# Designing a nanobody against a Synechococcales ferredoxin

The target is a ferredoxin from Synechococcales.

Target sequence: MGKEIHKHLLLCATPTKQKCFKSNEGQKTWESLKKTLKKFENDPSTKNFHILRSKADCLRICKNGPILLVWPDGIWYEKVSPEKISEIFTSHIIKGKPIEKWIFKKTPFLNSPRYS

Starting nanobody, numbered sequentially along the chain: QVQLVESGGGLVQAGGSLRLSCAVSGRLNYPYVVGWFRQAPGKEREFVATIDWEDGDTLYADSVKGRFTISRDTAKNMVFLQMNSLKIEDTALYYCAVRVFVGLFYNVSERYYAYWGQGTQVTVSS

In silico complex, binder last:
């Protein structure tokens, strides 16, 4: 209680239809995300940071998968792989520096709270 | 784990200067920031300044902008707070603290700081 969720990472990893991508790269990428977040959660220095993850069958983007959405930032990454998960986590999630060359779409909250 | 040791506190006349030091030892698995906080008697602890260890970017509380400067020496694993034009209201116990660098530009909440020093007292007299 009272803990703040810093980010929520949603990965399109197990599509019910193969139009999004035609490999099991989604499952491999999901396993990489789970490993990455488990290491983060087990580190003594990160005890007050909370990052959620969700595996989704479809995020309504039907090509160039696997797709990763970083919420609440509204940053959508395409063609995500186990290796890209590690880099996205370190650069975007930790340092706050999205990796622009991998971003497919941005959907920011334009009417978010008006604090600093 | 990480240990922080502050030094440099003391008694100083209003208008004077002091330089605080923070020795940072140990290991962190993620990029991190070092911050200074202070707590006056009967008040809540408040943010003073922070520095990103890797790139040197800084952020200051409005109450100290233009008077205080945070800096680092990466070779010696030291962080400094140069305090100029000191005022009586700057009297406080000053803490050095470390957190991993997570999220959008610099969240200053002390809740995210995992490691804290024991503090060094700064007393500003009239």
């Amino acid at each position: 209680m009272g803990k703040e969720i810093h980010k929520h990472l949603l990965l399109c990893a197990t599509p019910t239809k193969q139009k999004c991508f035609k490999s099991n790269e989604g499952q491999k990428t999901w396993e990489s995300l789970k490993k990455t977040l488990k290491k983060f959660e087990n580190d003594p220095s990160t005890k007050n940071f909370h990052i959620l993850r969700s595996k989704a069958d479809c995020l309504r983007i039907c090509k160039n998968g696997p797709i990763l959405l970083v919420w609440p930032d509204g940053i959508w990454y395409e063609k995500v792989s186990p290796e890209k998960i590690s880099e996205i986590f370190t650069s975007h999630i930790i340092k706050g520096k999205p990796i622009e060359k991998w971003i497919f779409k941005k959907t920011p909250f334009l009417n978010s709270p008006r604090y600093s | 784990q990480v240990q922080l040791v502050e030094s440099g506190g003391g008694l100083v006349q209003a208008g004077g200067s002091l330089r605080l030091s923070c020795a940072v030892s140990g290991r962190l698995n993620y990029p991190y920031v070092v911050g200074w906080f202070r707590q006056a008697p009967g008040k809540e602890r408040e943010f003073v300044a922070t520095i990103d260890w890797e790139d040197g970017d800084t952020l200051y509380a409005d109450s100290v902008k233009g008077r205080f400067t945070i800096s680092r020496d990466t070779a010696k694993n030291m962080v400094f707070l140069q305090m100029n034009s000191l005022k009586i209201e700057d009297t406080a116990l000053y803490y050095c603290a470390v957190r991993v660098f997570v999220g959008l530009f610099y969240n200053v909440s002390e809740r995210y700081y995992a490691y804290w020093g024991q503090g060094t007292q700064v007393t500003v007299s009239s």

Every structure and binding effect described here is predicted by computation, not measured.

## CDR3 beside target F49

Q: In the starting design, the first reference, R111 hydrogen-bonds through the backbone to target N48, Y112 bonds to target E4 and rests on F49, and Y115 lies against target S45. What does R111L+Y112W+Y115L do?

A: The variant ranks lower and has no reliable modelled pose. Losing the Y112 hydroxyl may matter, but the three changes cannot be separated.

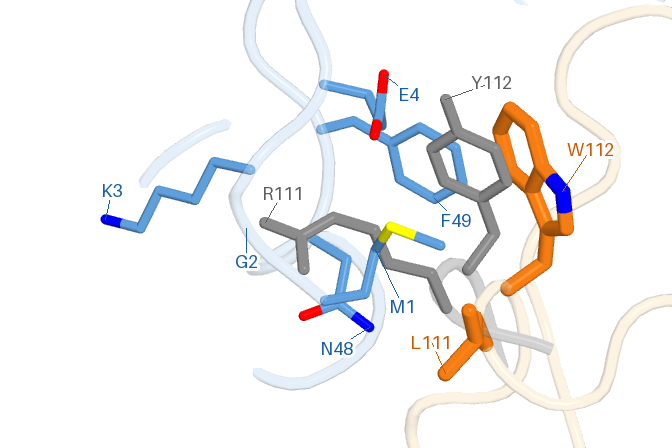
Y112W and R111L near target E4, N48 and F49, with old side chains gray, new ones orange and target residues blue. Only one of the repeated predictions is pictured each time, with dashes for its possible hydrogen bonds; the discussion ignores those that don't recur across predictions.

Q: Binder V102 sits among target H6, F40, F49 and I94. It and G103 form backbone hydrogen bonds with I94, while Y112 contacts target E4 and F49. How does V102N+G103D+Y112S fare?

A: Predicted affinity falls, and the binder's placement becomes uncertain. Polar side chains at 102 and 103 probably suit this largely hydrophobic patch poorly.

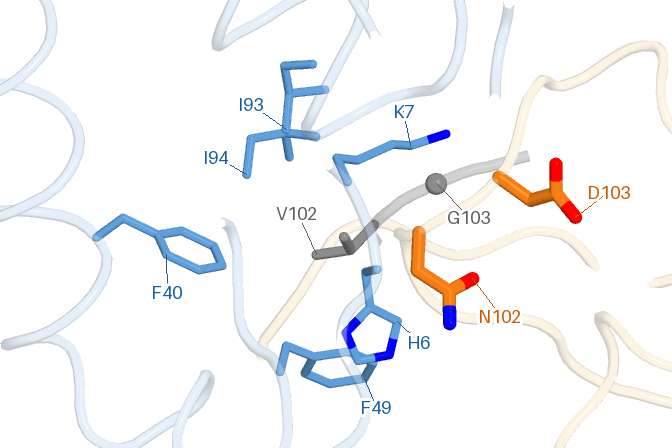
V102N and G103D with target H6, F40, F49 and I94.

## CDR1 and the flanks of CDR3

Q: P31 in CDR1 leans on target I94 and K95, and F105 in CDR3 has no lasting target contact. What follows from P31A+F105W?

A: The modelled interaction gets stronger, and this variant becomes the reference. A31 touches only target K95, and W105 still has no stable partner, so the contacts do not explain the gain.

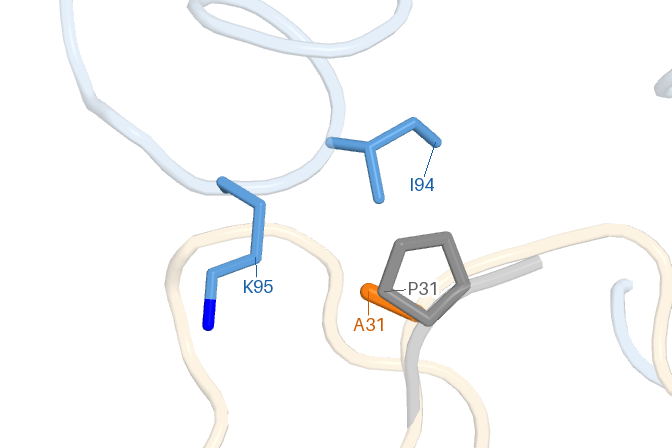
P31A beside target I94 and K95.

Q: Binder R99 only grazes target F49, whereas Y112 lies against target E4 and F49 and bonds to E4. What about R99P+Y112E?

A: The predicted effect is strongly negative, with no dependable pose. Glutamate would face the like-charged target E4, and proline may distort the base of CDR3.

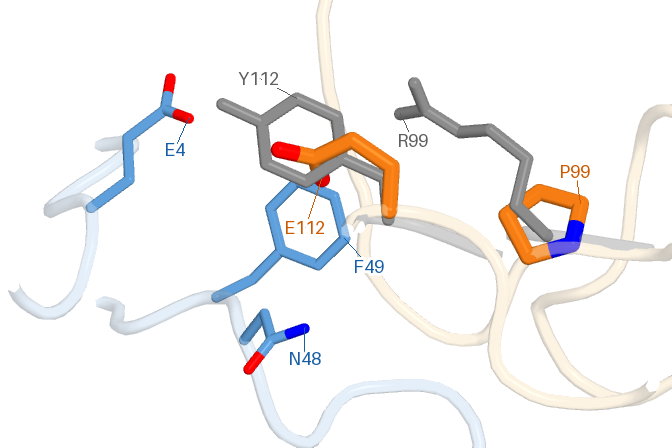
Y112E and R99P near target E4, N48 and F49, with the variant overlaid on the reference's pose.

Q: R99F+R111L replaces the arginine that brushes target F49 and the one with a backbone bond to target N48. How does it rank?

A: It ranks lower, and its position on the target is unresolved. The arginines may help through charge or loop shape, though their sparse contacts cannot settle this.

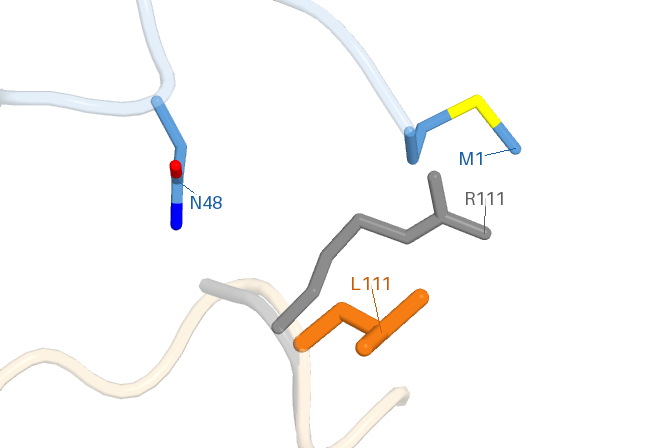
R111L near target M1 and N48.

## Y30 and the CDR3 contact surface

Q: Binder Y30 nestles against target F40, D43, T46 and I94, bonding to the F40 backbone. Y112 meets target E4 and F49, and Y115 meets S45. What does Y30V+Y112F+Y115L do?

A: Predicted affinity falls sharply, and no clear pose emerges. Valine is probably too short to fill the Y30 site, and phenylalanine lacks the hydroxyl for target E4.

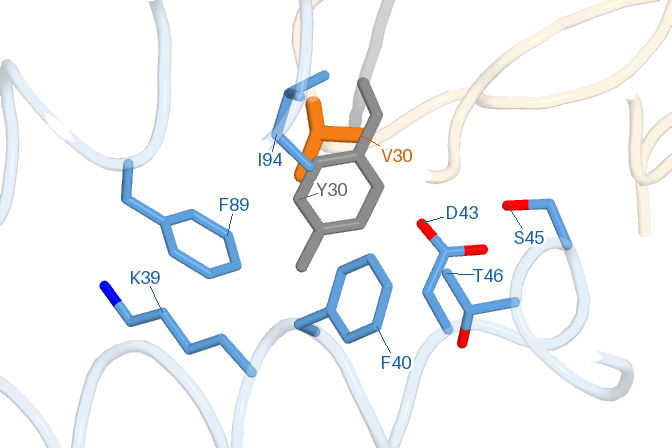
Y30V among target F40, D43, T46 and I94.

Q: Y30R+F101L changes the same tyrosine, along with F101, which rests on target I94 and K95. What is the result?

A: The pair is computed to be unfavorable, leaving the binding arrangement in doubt. Arginine could in principle pair with target D43, but it may replace the ring's packing poorly.

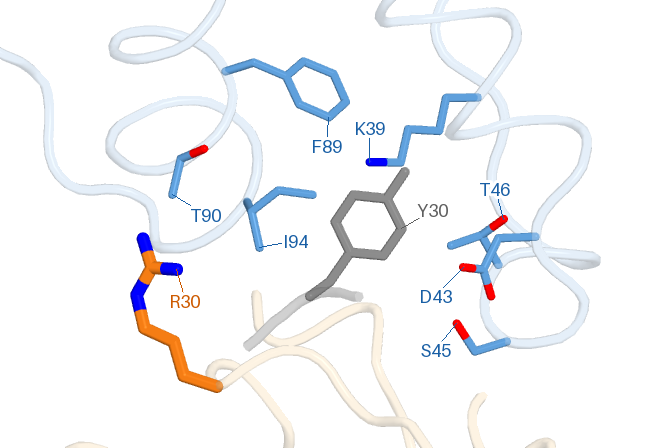
Y30R near target K39, D43, T46 and I94, with the variant overlaid on the reference's pose.

Q: Binder V100 fits against target S45, T46 and F49, and G103 shares a backbone bond with target I94. How does V100L+G103S fare?

A: The modelled interaction gets much weaker, without a trustworthy pose. Both changes add bulk, which suggests little spare room at one or both positions.

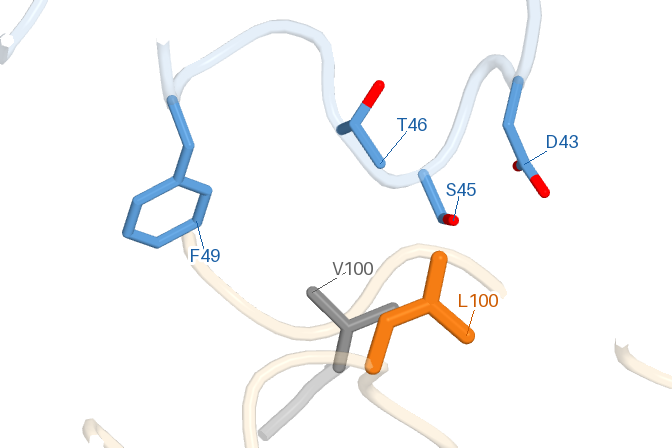
V100L beside target S45, T46 and F49.

Q: Binder F101 contacts target I94 and K95, Y112 contacts E4 and F49, and Y115 contacts S45. What happens with F101I+Y112I+Y115I?

A: This variant ranks far lower and cannot be placed with confidence. Branched isoleucine probably cannot reproduce the rings' flat packing or the bond to target E4.

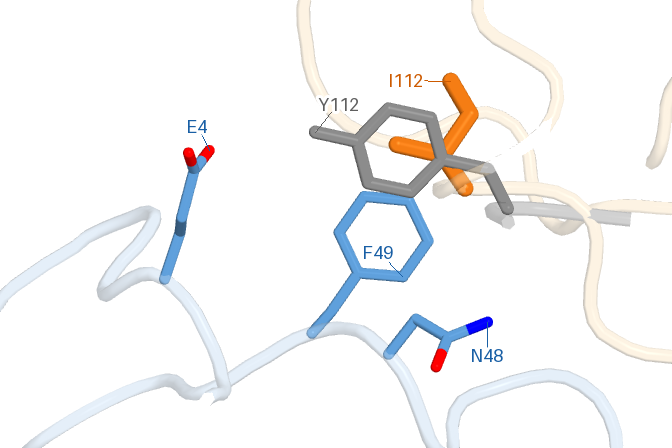
Y112I near target E4, N48 and F49.

## The CDR3 tip and its neighbors

Q: Binder N29 hydrogen-bonds to target D43. In the current reference, V102 touches target H6 and F49, with a backbone bond to H6. What does N29T+V102I bring?

A: Predicted affinity rises, and both changes are carried forward. T29 keeps the bond to target D43. I102 lacks the H6 bond but packs against target H6, F40, F49 and I94. Its extra carbon may fill the patch better, though T29 could also contribute.

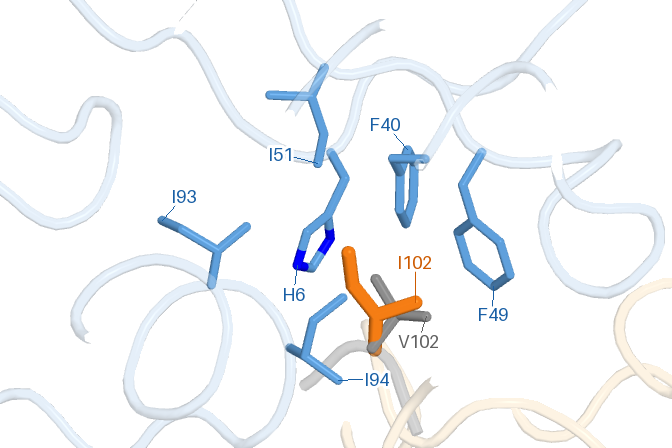
V102I among target H6, F40, F49 and I94.

Q: Binder F101 now rests on target K95, while L104 and N107 make no persistent contact. How does F101K+L104G+N107G compare?

A: The predicted effect is positive, making this the new reference. K101 lies along target K95 and bonds to its backbone. Neither new glycine holds a contact, but I102 reaches target K7, and the G103 backbone bonds to target K7 and I93. Binder D52 and D55 lose their salt bridges to target K95, and D55 also loses K97. A more flexible loop may settle closer, outweighing those losses.

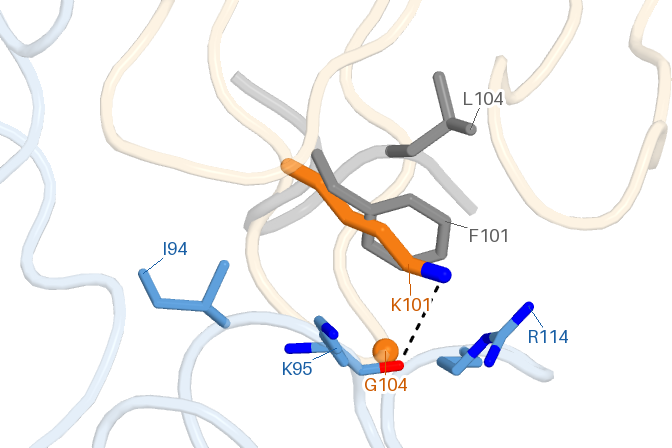
F101K and L104G with target I94, K95 and R114.

Q: Binder G104 has no regular partner, Y112 bonds to target E4 and packs against H6, N48 and F49, and Y115 touches target S45. What comes of G104P+Y112N+Y115F?

A: The modelled interaction gets far weaker. N112 retains only target F49, F115 adds target P44, and P104 stays unengaged. I102 trades target K7 for H6, G103 loses its K7 bond, and W105 loses a bond it had formed to target E4. The smaller residue at 112 or the rigid proline may unsettle the loop.

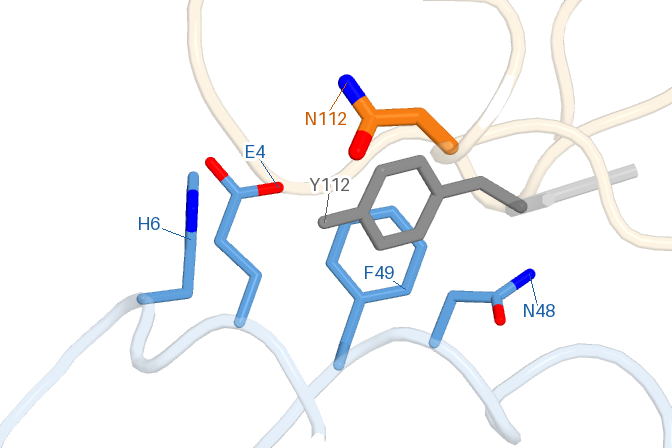
Y112N with target E4, H6, N48 and F49.

Q: Binder T29 bonds to target D43, and A114 sits against target S45. What does T29V+A114F do?

A: It is computed to be highly unfavorable. V29 only skims target D43, although F114 covers target P44 and S45, and V100 gains S45. Valine resembles threonine without the hydroxyl, so the lost bond is a plausible cause, as is crowding by F114.

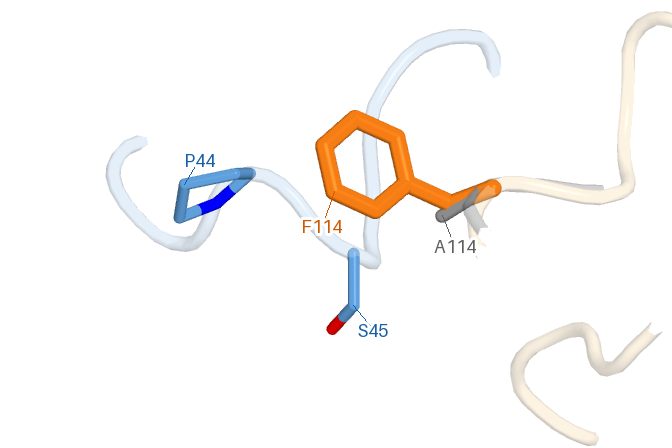
A114F beside target P44 and S45.

Q: Binder G104 makes no steady contact, while W105 bonds to target E4 and lies on H6 and F49. How does G104Y+W105Y fare?

A: Predicted affinity is about unchanged, so the reference stays. Y105 keeps target H6 and F49 but loses E4. Y104 reaches target D73 and bonds to the G96 backbone, and binder R99, V100 and Y112 also add contacts. Gains and losses may cancel, and glycine appears not to be essential at 104.

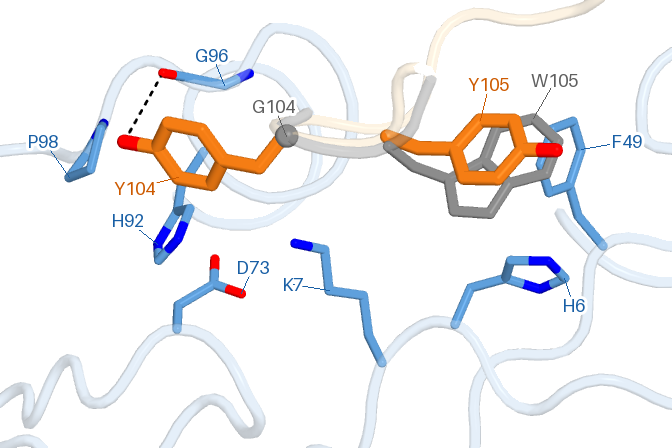
W105Y and G104Y with target H6, F49, D73 and G96.

Q: Binder K101 bonds to the target K95 backbone, W105 engages target E4, H6 and F49, and G107 has no lasting contact. What happens when K101F+W105F+G107N restores their starting residues?

A: The variant ranks much lower. F101 packs on target I94 and K95, but F105 and N107 hold no contact. Binder D52 and D55 again form salt bridges with target K95, and Y30 gains target F89, yet I102 loses K7 and G103 loses its bonds to K7 and I93. The seating of the CDR3 tip seems to matter more than the salt bridges.

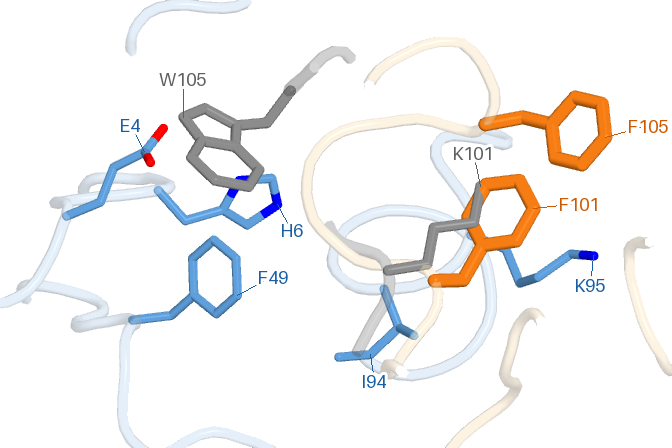
K101F and W105F with target E4, H6, F49, I94 and K95.

## What this ferredoxin wants

The best design carries N29T+P31A+F101K+V102I+L104G+F105W+N107G. It ranks far higher than the start, and its modelled interface is confident.

Final sequence: QVQLVESGGGLVQAGGSLRLSCAVSGRLTYAYVVGWFRQAPGKEREFVATIDWEDGDTLYADSVKGRFTISRDTAKNMVFLQMNSLKIEDTALYYCAVRVKIGGWYGVSERYYAYWGQGTQVTVSS

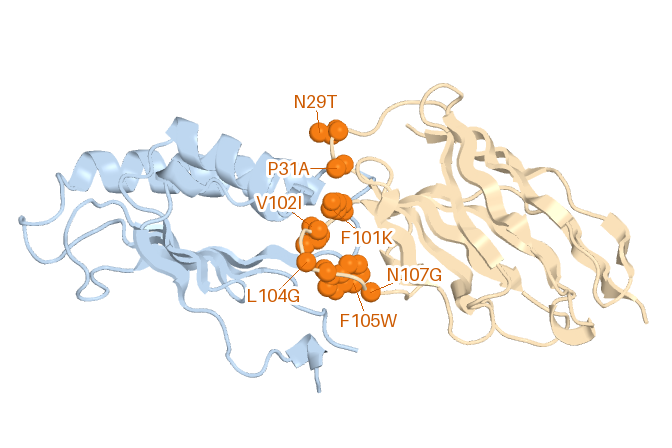
The final complex, with the target pale blue, the binder pale orange and side chains that differ from the start as orange spheres.

Since changes always came in groups, the preferences at single positions are inferences. The predictions favor hydrophobic packing around target F40 and F49, supplied by binder Y30, a compact V100 and I102. They favor glycine at 103, whose backbone bonds to target K7, I93 and I94.

Around this core, they favor a hydrogen-bonding side chain at binder position 29 for target D43, and K101 along target K95, together with G107. W105 and Y112 combine rings for target H6 and F49 with hydrogen-bond donors for E4. Position 104 appears more permissive.

The predictions argue against replacing Y30 or Y112, making 102 polar, enlarging 100 and 103 together, or adding proline to CDR3. They also disfavor recovering CDR2 salt bridges at the expense of the CDR3 backbone bonds.